# Editing a minibinder against an archaeal PhoU domain protein

The binder covered a helical face of a PhoU domain-containing protein from a Candidatus Bathyarchaeota archaeon, a surface of aromatic and aliphatic side chains interspersed with charged ones. The structures and binding effects described here, however believable, were computed and never measured.

Target sequence: MSRIIDSGLEELSVTLHKMGELAYRIVLSAISECIQNRQAYNEVRKMADALVLMADNIEDKAFELIARFQPVASDLRTIKSYMKIAYDFVRFGRYALDN

Starting binder, 94 residues: MDRDEAREVIRDVGDIAADLLQDVADADPDARDKAQDLRDDIRDFKDNVVDVIDFAPPELVEFLVKVFLALALRVLQEVEDFFERRDDDDDDDD

Predicted structure:
């Protein structure tokens, strides 16, 4: 039987993976299209806005896990790094819009 | 790819991308701040991925490597385009 916190950690990793899939699409699409197509820019902007909402969700889940389980050093480091990676995805979505 | 190889690839590719962005910053004062910001963000992303490489599920590790390499390749292409454009249009006194 896995530890109780493991399901929460798995949920974070799945959510981060889904967020990353969106960020991956933005990175691949934004470089060649945004300047020349207003409709593509609006779609990238919506995806970048979705990344912000998903990052807020990851932070909420992460703080809930910390408050409920008071995790040991390696679990806490994992949760913190997942939050940092979520923020990285938000930044890359923002860079795609500014190009 | 095992986790040790992934860590080394991410560090090497991240360092190359960061160095190329610094080259852009050195070549064009108007691009300097943006290039250095992206360099710093790539270094941060590199460090954050390396930090989870031993702890994250294998599927997430593989995906993070894929995203990092895609980002790095786009940076390399943008840097190449930047310098190619400057070579073609470098009559501007820069």
């Amino acid at each position: 039987m896995s530890r109780i916190i493991d399901s929460g950690l798995e949920e974070l990793s799945v959510t981060l993976h889904k967020m990353g899939e969106l960020a991956y699409r933005i990175v691949l699409s934004a470089i060649s299209e945004c300047i020349q197509n207003r409709q593509a820019y609006n779609e990238v902007r919506k995806m970048a806005d979705a990344l912000v909402l998903m990052a807020d969700n990851i932070e909420d889940k992460a703080f809930e896990l910390i408050a409920r389980f008071q995790p040991v050093a390696s679990d806490l480091r994992t949760i913190k790094s997942y939050m940092k990676i979520a923020y990285d995805f938000v930044r890359f979505g923002r860079y795609a819009l500014d190009n | 790819m095992d986790r040790d190889e992934a860590r080394e690839v991410i560090r090497d590719v991240g360092d190359i991308a960061a160095d190329l962005l610094q080259d852009v910053a050195d070549a064009d004062p108007d691009a300097r701040d943006k290039a250095q910001d992206l360099r710093d963000d790539i270094r941060d992303f590199k460090d954050n991925v390396v930090d989870v490489i031993d702890f994250a599920p294998p599927e997430l590790v593989e995906f993070l490597v894929k995203v990092f390499l895609a980002l790095a390749l786009r940076v390399l292409q943008e840097v190449e385009d930047f310098f190619e454009r400057r070579d073609d249009d470098d009559d501007d006194d820069d």

The binder's helix 2 lay along the target from S74 to Y95, while its helix 3 ran across target H17, Y24 and I31. Each mutant was made from the running best, initially this starting design, and compared with it. Edited positions always belong to the binder.

## F45W + F63H

F45 in helix 2 rested against target D88, F89 and F92, and F63 in helix 3 against target H17, G20 and E21. Given F45W + F63H, the mutant was expected to fall short of the running best in binding the target. It could not be placed reliably. Tryptophan may have been too bulky, although the two edits were not separated.

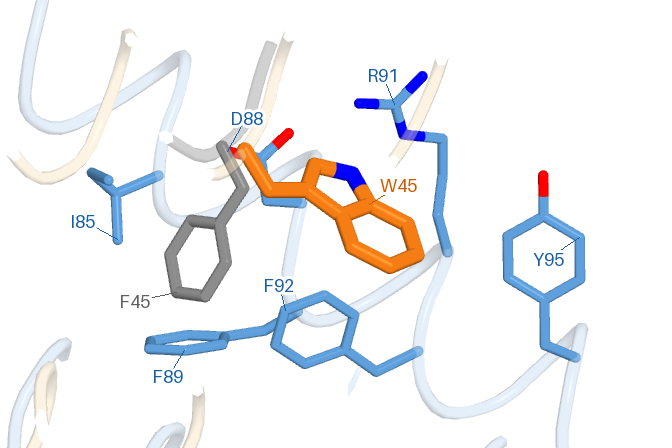
F45W beside target D88, F89 and F92, with the old side chain gray, the new one orange and target residues blue. Here and below, any dashes link polar atoms that lie close in one sampled model; the text follows the consensus of the predictions, so the two can differ.

## F45R + K66R

F45 again changed, along with K66, which leaned on target Y24 from helix 3. In the prediction, F45R + K66R appeared to impair binding severely. No dependable binding arrangement emerged. K66R kept its charge, so suspicion fell on putting a charged group against two target phenylalanines.

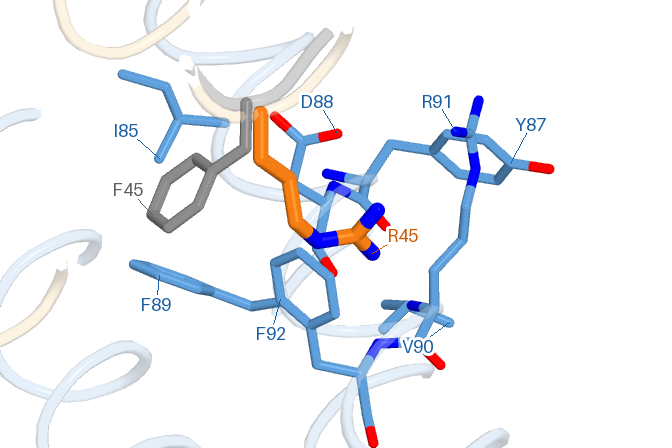
F45R overlaid on the earlier design's pose, near target D88, F89 and F92.

## R74S + E78M

R74 and E78, both in helix 3, touched target I31. According to the model, R74S + E78M likely favored complex formation, and the mutant became the running best. Binder S74 still met I31, while M78 found no lasting partner. Removing two charges from beside a nonpolar side chain may have helped, but neither edit could be credited alone.

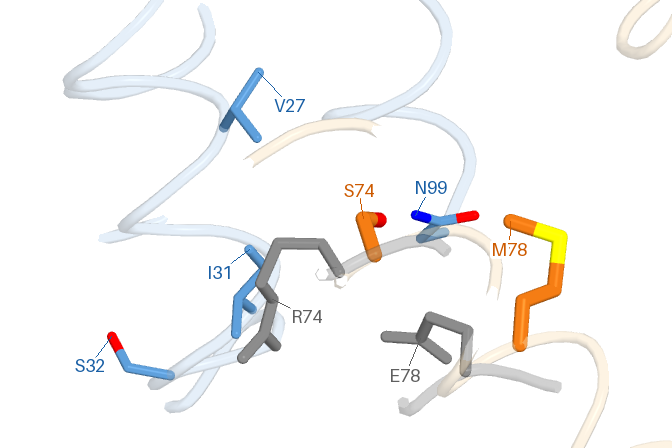
R74S + E78M near target V27, I31, S32 and N99.

## D37N + D51E

In helix 2, D37 grazed target Y95 and D51 grazed target S81. With D37N + D51E, the predicted association seemed to hold, and the running best was retained. N37 had no persistent contact, while the longer E51 formed a salt bridge with target R77. Binder F55 shifted from target S74 to T78, and binder F63 lost a contact with target Y24. The new bridge brought no net gain, perhaps because water competed for its charges.

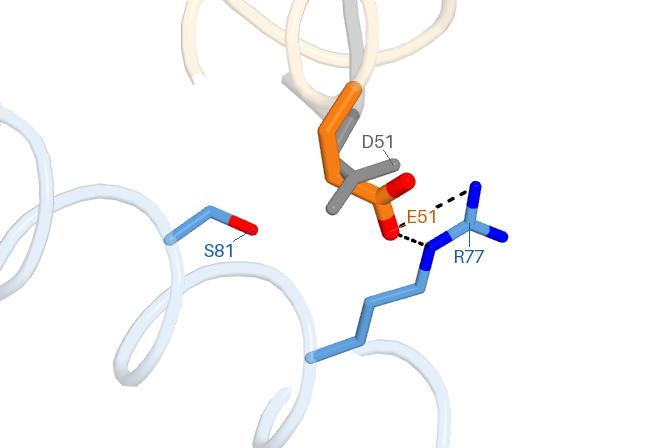
D51E with target R77 and S81.

## N48S

N48 in helix 2 lay against target K84 and I85 and hydrogen-bonded to target D88. In silico, the N48S mutant's affinity declined sharply relative to the running best. Its position on the target became uncertain. Serine was probably too short to reproduce the amide's fit and hydrogen bond.

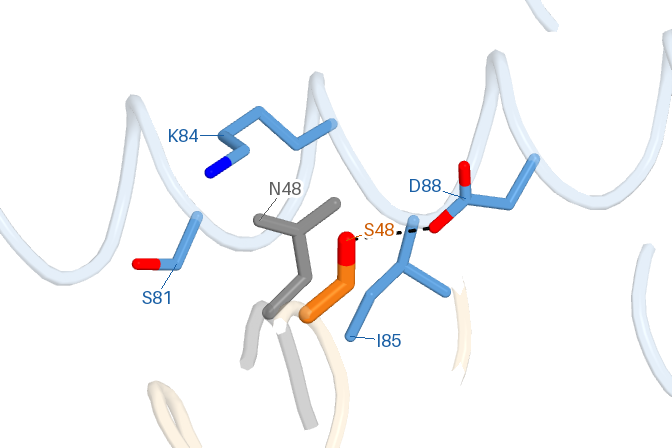
N48S with target S81, K84, I85 and D88.

## D41Y + F45D

D41 in helix 2 formed a salt bridge with target R91 and a hydrogen bond with target Y95, and F45 sat one turn along, on target D88, F89 and F92. With D41Y + F45D, the modelled binder appeared to bind much less tightly. No convincing complex was found. Either edit could have been responsible, since one removed R91's charged partner and the other replaced an aromatic ring with an acid facing D88.

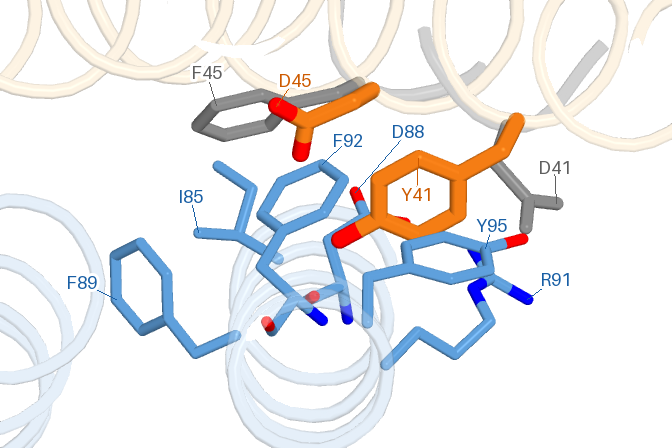
D41Y + F45D overlaid on the earlier design's pose, near target D88, F89, R91, F92 and Y95.

## N48Q + S74I

N48 supplied the hydrogen bond to target D88, and binder S74 touched target I31. Given N48Q + S74I, the mutant was expected to fall far short of the running best. It had no well-defined placement. Glutamine's extra carbon may have misaligned the amide, though the branched isoleucine could also have contributed.

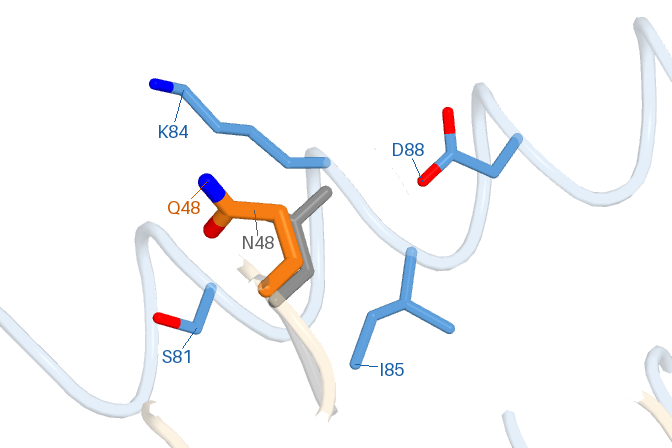
N48Q with target S81, K84, I85 and D88.

## D41R

D41 paired with target R91 and hydrogen-bonded to target Y95. D41R appeared to impair predicted binding. R41 lay against target R91 and F92, but both polar interactions were gone. Binder N48, F55 and F63 also lost their respective contacts with target I85, S74 and Y24. Turning an attractive charge pair into two neighboring arginines was the likely cost.

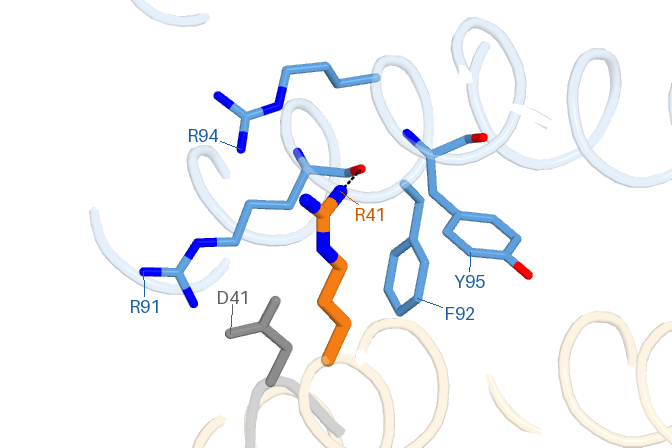
D41R with target R91, F92, R94 and Y95.

## V52R + M78I

V52 in helix 2 nestled among target S81, Y82 and I85, whereas M78 had no regular target partner. By the computation, V52R + M78I likely disfavored complex formation strongly. The mutant could not be positioned with confidence. A long, charged arginine in valine's compact, largely nonpolar site seemed the more probable cause.

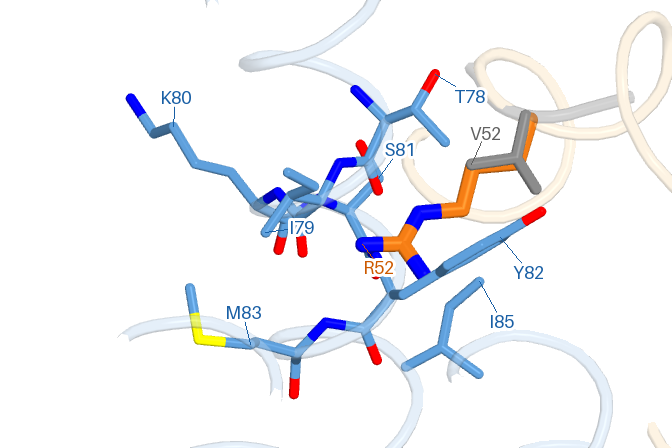
V52R overlaid on the earlier design's pose, near target S81, Y82 and I85.

## P57S

P57, in the loop between helices 2 and 3, rested on target S13. With P57S, the predicted association seemed to deteriorate. S57 only brushed S13, and binder A56 lost contact with target Y82. Proline's ring restricts the backbone, so it may have held the loop in place as well as providing contact.

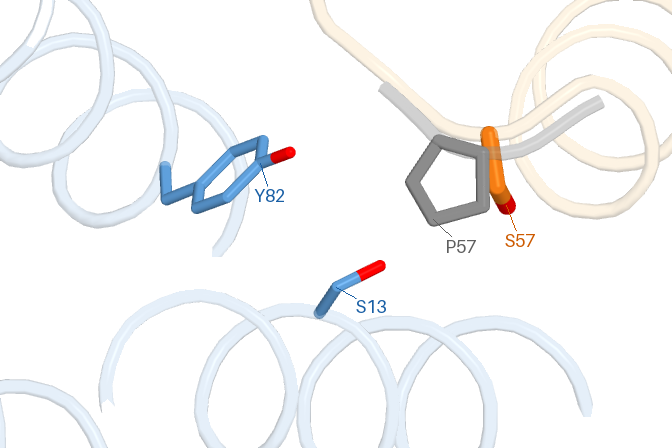
P57S with target S13 and Y82.

## L38A + L73F

L38 in helix 2 lay on target Y95, and L73 in helix 3 on target I31. In silico, the L38A + L73F mutant's affinity declined relative to the running best. A38 scarcely reached Y95, F73 kept the I31 contact, and binder F55 left target S74. Reduced nonpolar cover for the tyrosine was a plausible reason, though L38A was not tested alone.

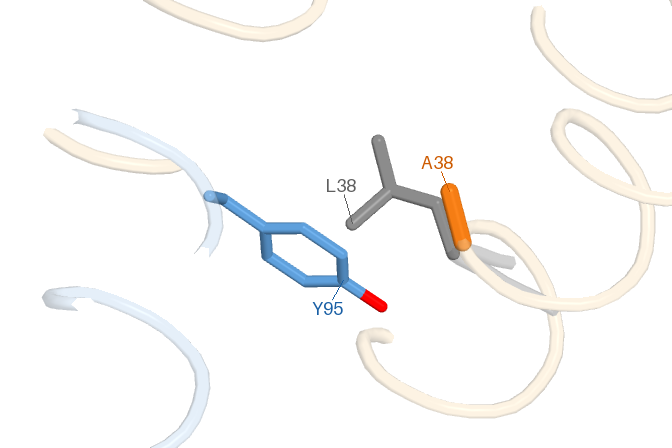
L38A with target Y95.

## D51S + L60Q

D51 lightly touched target S81, while L60 in helix 3 sat against target S13, H17 and Y82. With D51S + L60Q, the modelled binder appeared to bind far less tightly. No trustworthy arrangement was obtained. L60Q was the stronger suspect, because it put a polar amide where leucine had been shielded by target side chains.

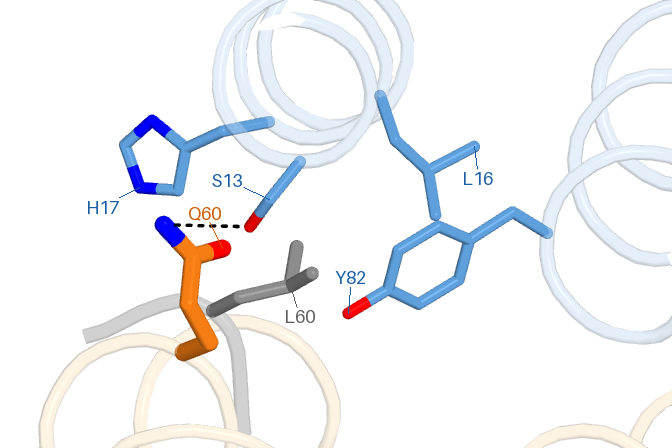
L60Q with target S13, L16, H17 and Y82.

## L38I

L38 covered the ring of target Y95. Given L38I, the mutant was expected to roughly equal the running best, which stayed in place. I38 kept the Y95 contact, suggesting that nonpolar bulk mattered more here than the position of the branch.

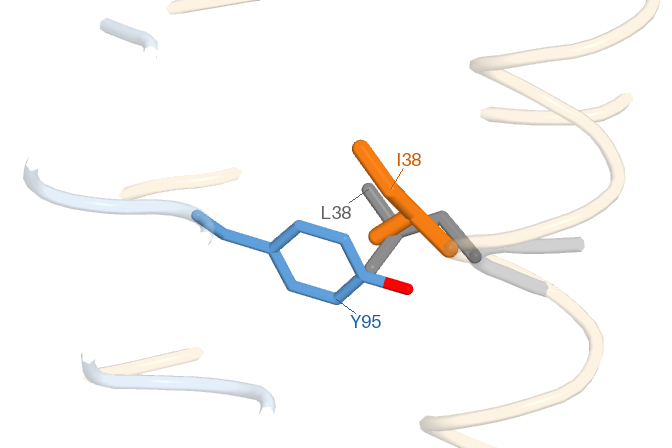
L38I with target Y95.

## P57A

P57 met target S13 from the loop. P57A appeared to impair computed binding. A57 made no consistent target contact, binder A56 again left target Y82, and binder N48 lost target I85. Binder F55 moved from target S74 to T78. With both a polar and a nonpolar replacement faring worse, proline's shape and rigidity seemed to be what counted.

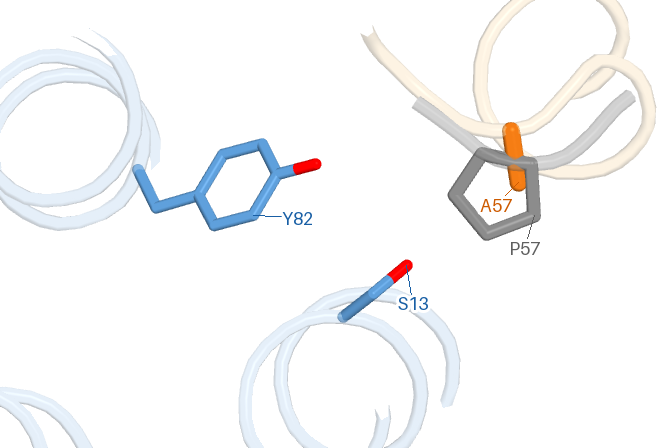
P57A with target S13 and Y82.

## D44G + F45D

In the running best, D44 of helix 2 only skimmed target D88 and R91, while F45 pressed against target D88, F89 and F92. The prediction was that D44G + F45D likely disfavored complex formation heavily. The binder's placement was unresolved. Glycine can loosen a helix, but every mutant lacking F45 had fared worse, which pointed toward the missing phenylalanine without isolating it.

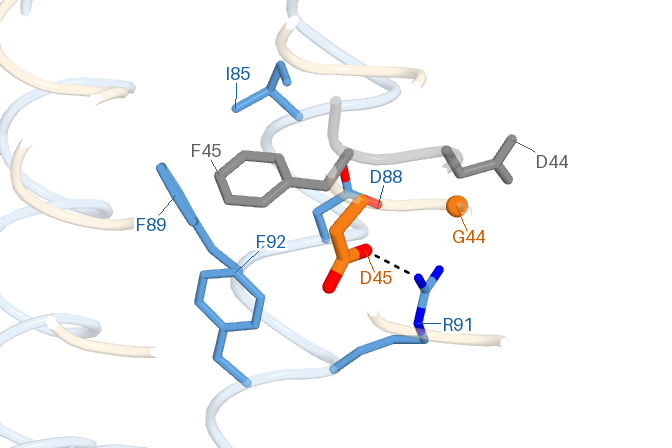
D44G + F45D with target I85, D88, F89, R91 and F92.

## N48Q + A56R

N48 engaged target K84, I85 and D88, and the loop residue A56 touched target Y82. With N48Q + A56R, the predicted association seemed to deteriorate greatly. No reliable complex resulted. Arginine may have crowded Y82, but the recurring N48Q, taken with N48S, suggested that position 48 needed asparagine's particular length.

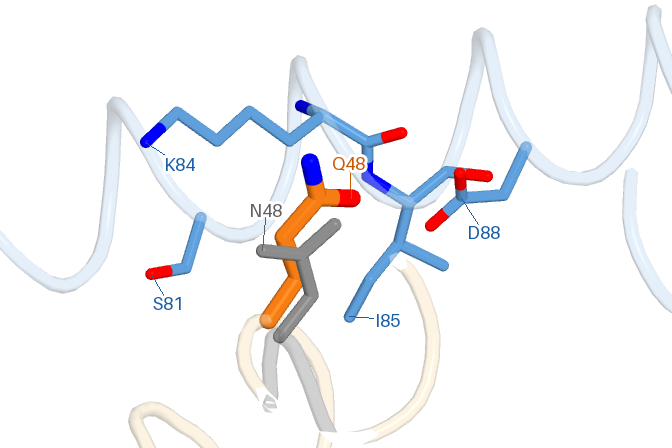
N48Q overlaid on the earlier design's pose, near target S81, K84, I85 and D88.

## F55M + L60M

F55 at the end of helix 2 touched target S74, and L60 lay on target S13, H17 and Y82. In silico, the F55M + L60M mutant's affinity was on par with the running best, and the edits were not kept. M55 reached target S74, R77 and T78, while M60 exchanged target Y82 for L16. Binder D41 packed less against target R91, and binder A56 lost Y82. Flexible, nonpolar methionine apparently served at both sites, with gains offsetting losses.

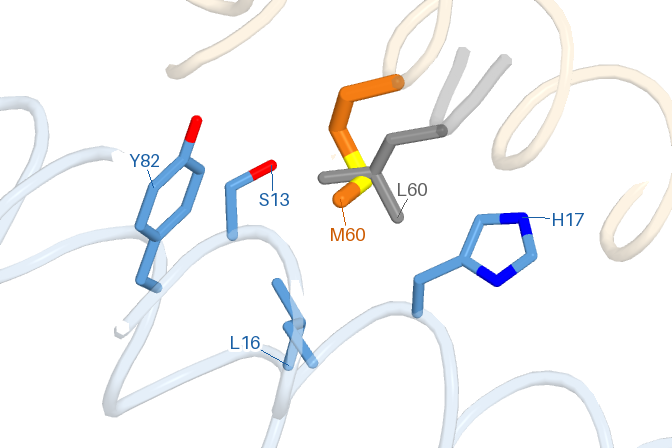
L60M with target S13, L16, H17 and Y82.

## F63H + S74F

F63 lay across target H17, G20, E21 and Y24, and binder S74 touched only target I31. With F63H + S74F, the modelled binder appeared to bind much more tightly, and it became the running best.

F74 spread over target A30, I31, Y95, A96 and N99. H63 stayed on H17, G20 and E21 and hydrogen-bonded to the backbone of the latter two. Binder L38, D41 and I42 gained contact with target F92, while binder V67 left target Y24. The new ring probably filled space that serine had left empty, though the histidine's hydrogen bonds may also have helped. This result made F45W the likelier liability in the first mutant.

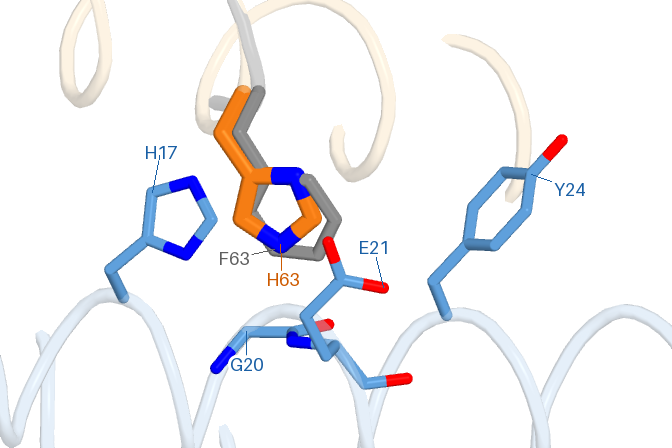
F63H with target H17, G20, E21 and Y24.

## H63K

H63 sat on target H17, G20 and E21, with hydrogen bonds to the backbone. Given H63K, the mutant was expected to surpass the running best, and it took its place. K63 kept those neighbors and traded the backbone bonds for a salt bridge with E21. Binder V67 regained target Y24, while binder M78 lost a contact with target N99. Lysine likely suited the site because its carbon chain preserved the packing while its charge complemented the glutamate.

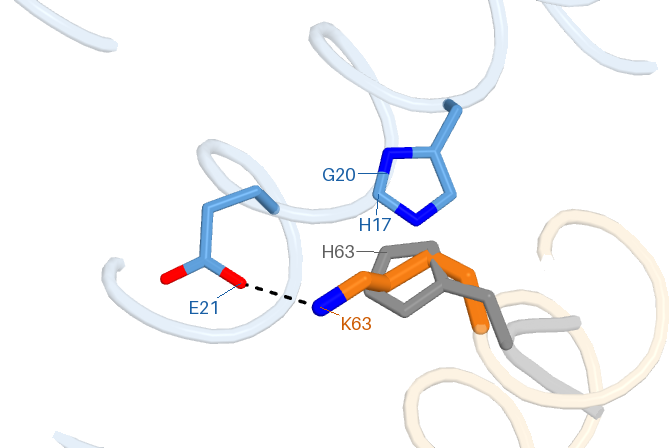
H63K with target H17, G20 and E21.

## The overall best: F63K + R74F + E78M

The H63K mutant was the best design overall, with a confidently modelled interface and predicted binding far better than at the start.

Final sequence: MDRDEAREVIRDVGDIAADLLQDVADADPDARDKAQDLRDDIRDFKDNVVDVIDFAPPELVEKLVKVFLALALFVLQMVEDFFERRDDDDDDDD

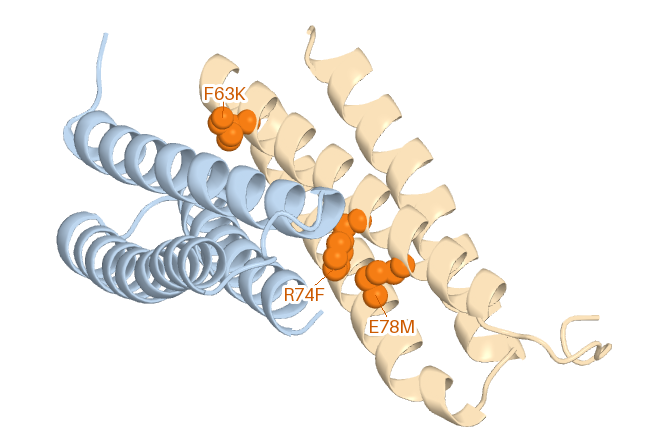
The whole final complex, with the target pale blue, the binder pale orange and side chains that differ from the start as orange spheres.

## What the target wanted from a binder

Along the binder's helix 2, the predictions favored an acid at 41 for target R91 and Y95, phenylalanine at 45 against target F89 and F92, and asparagine at 48 for target D88. They also favored leucine or isoleucine at 38, a compact nonpolar residue at 52 and proline at 57 in the loop. Along helix 3, they favored leucine or methionine at 60, lysine at 63 facing target E21, and phenylalanine at 74 between target I31 and A96.

The predictions argued against reversing the charge at 41, shortening or lengthening N48, and replacing P57. Charges at 45 or 52, tryptophan at 45, glutamine at 60 and alanine at 38 also looked best avoided, although that evidence came only from paired edits.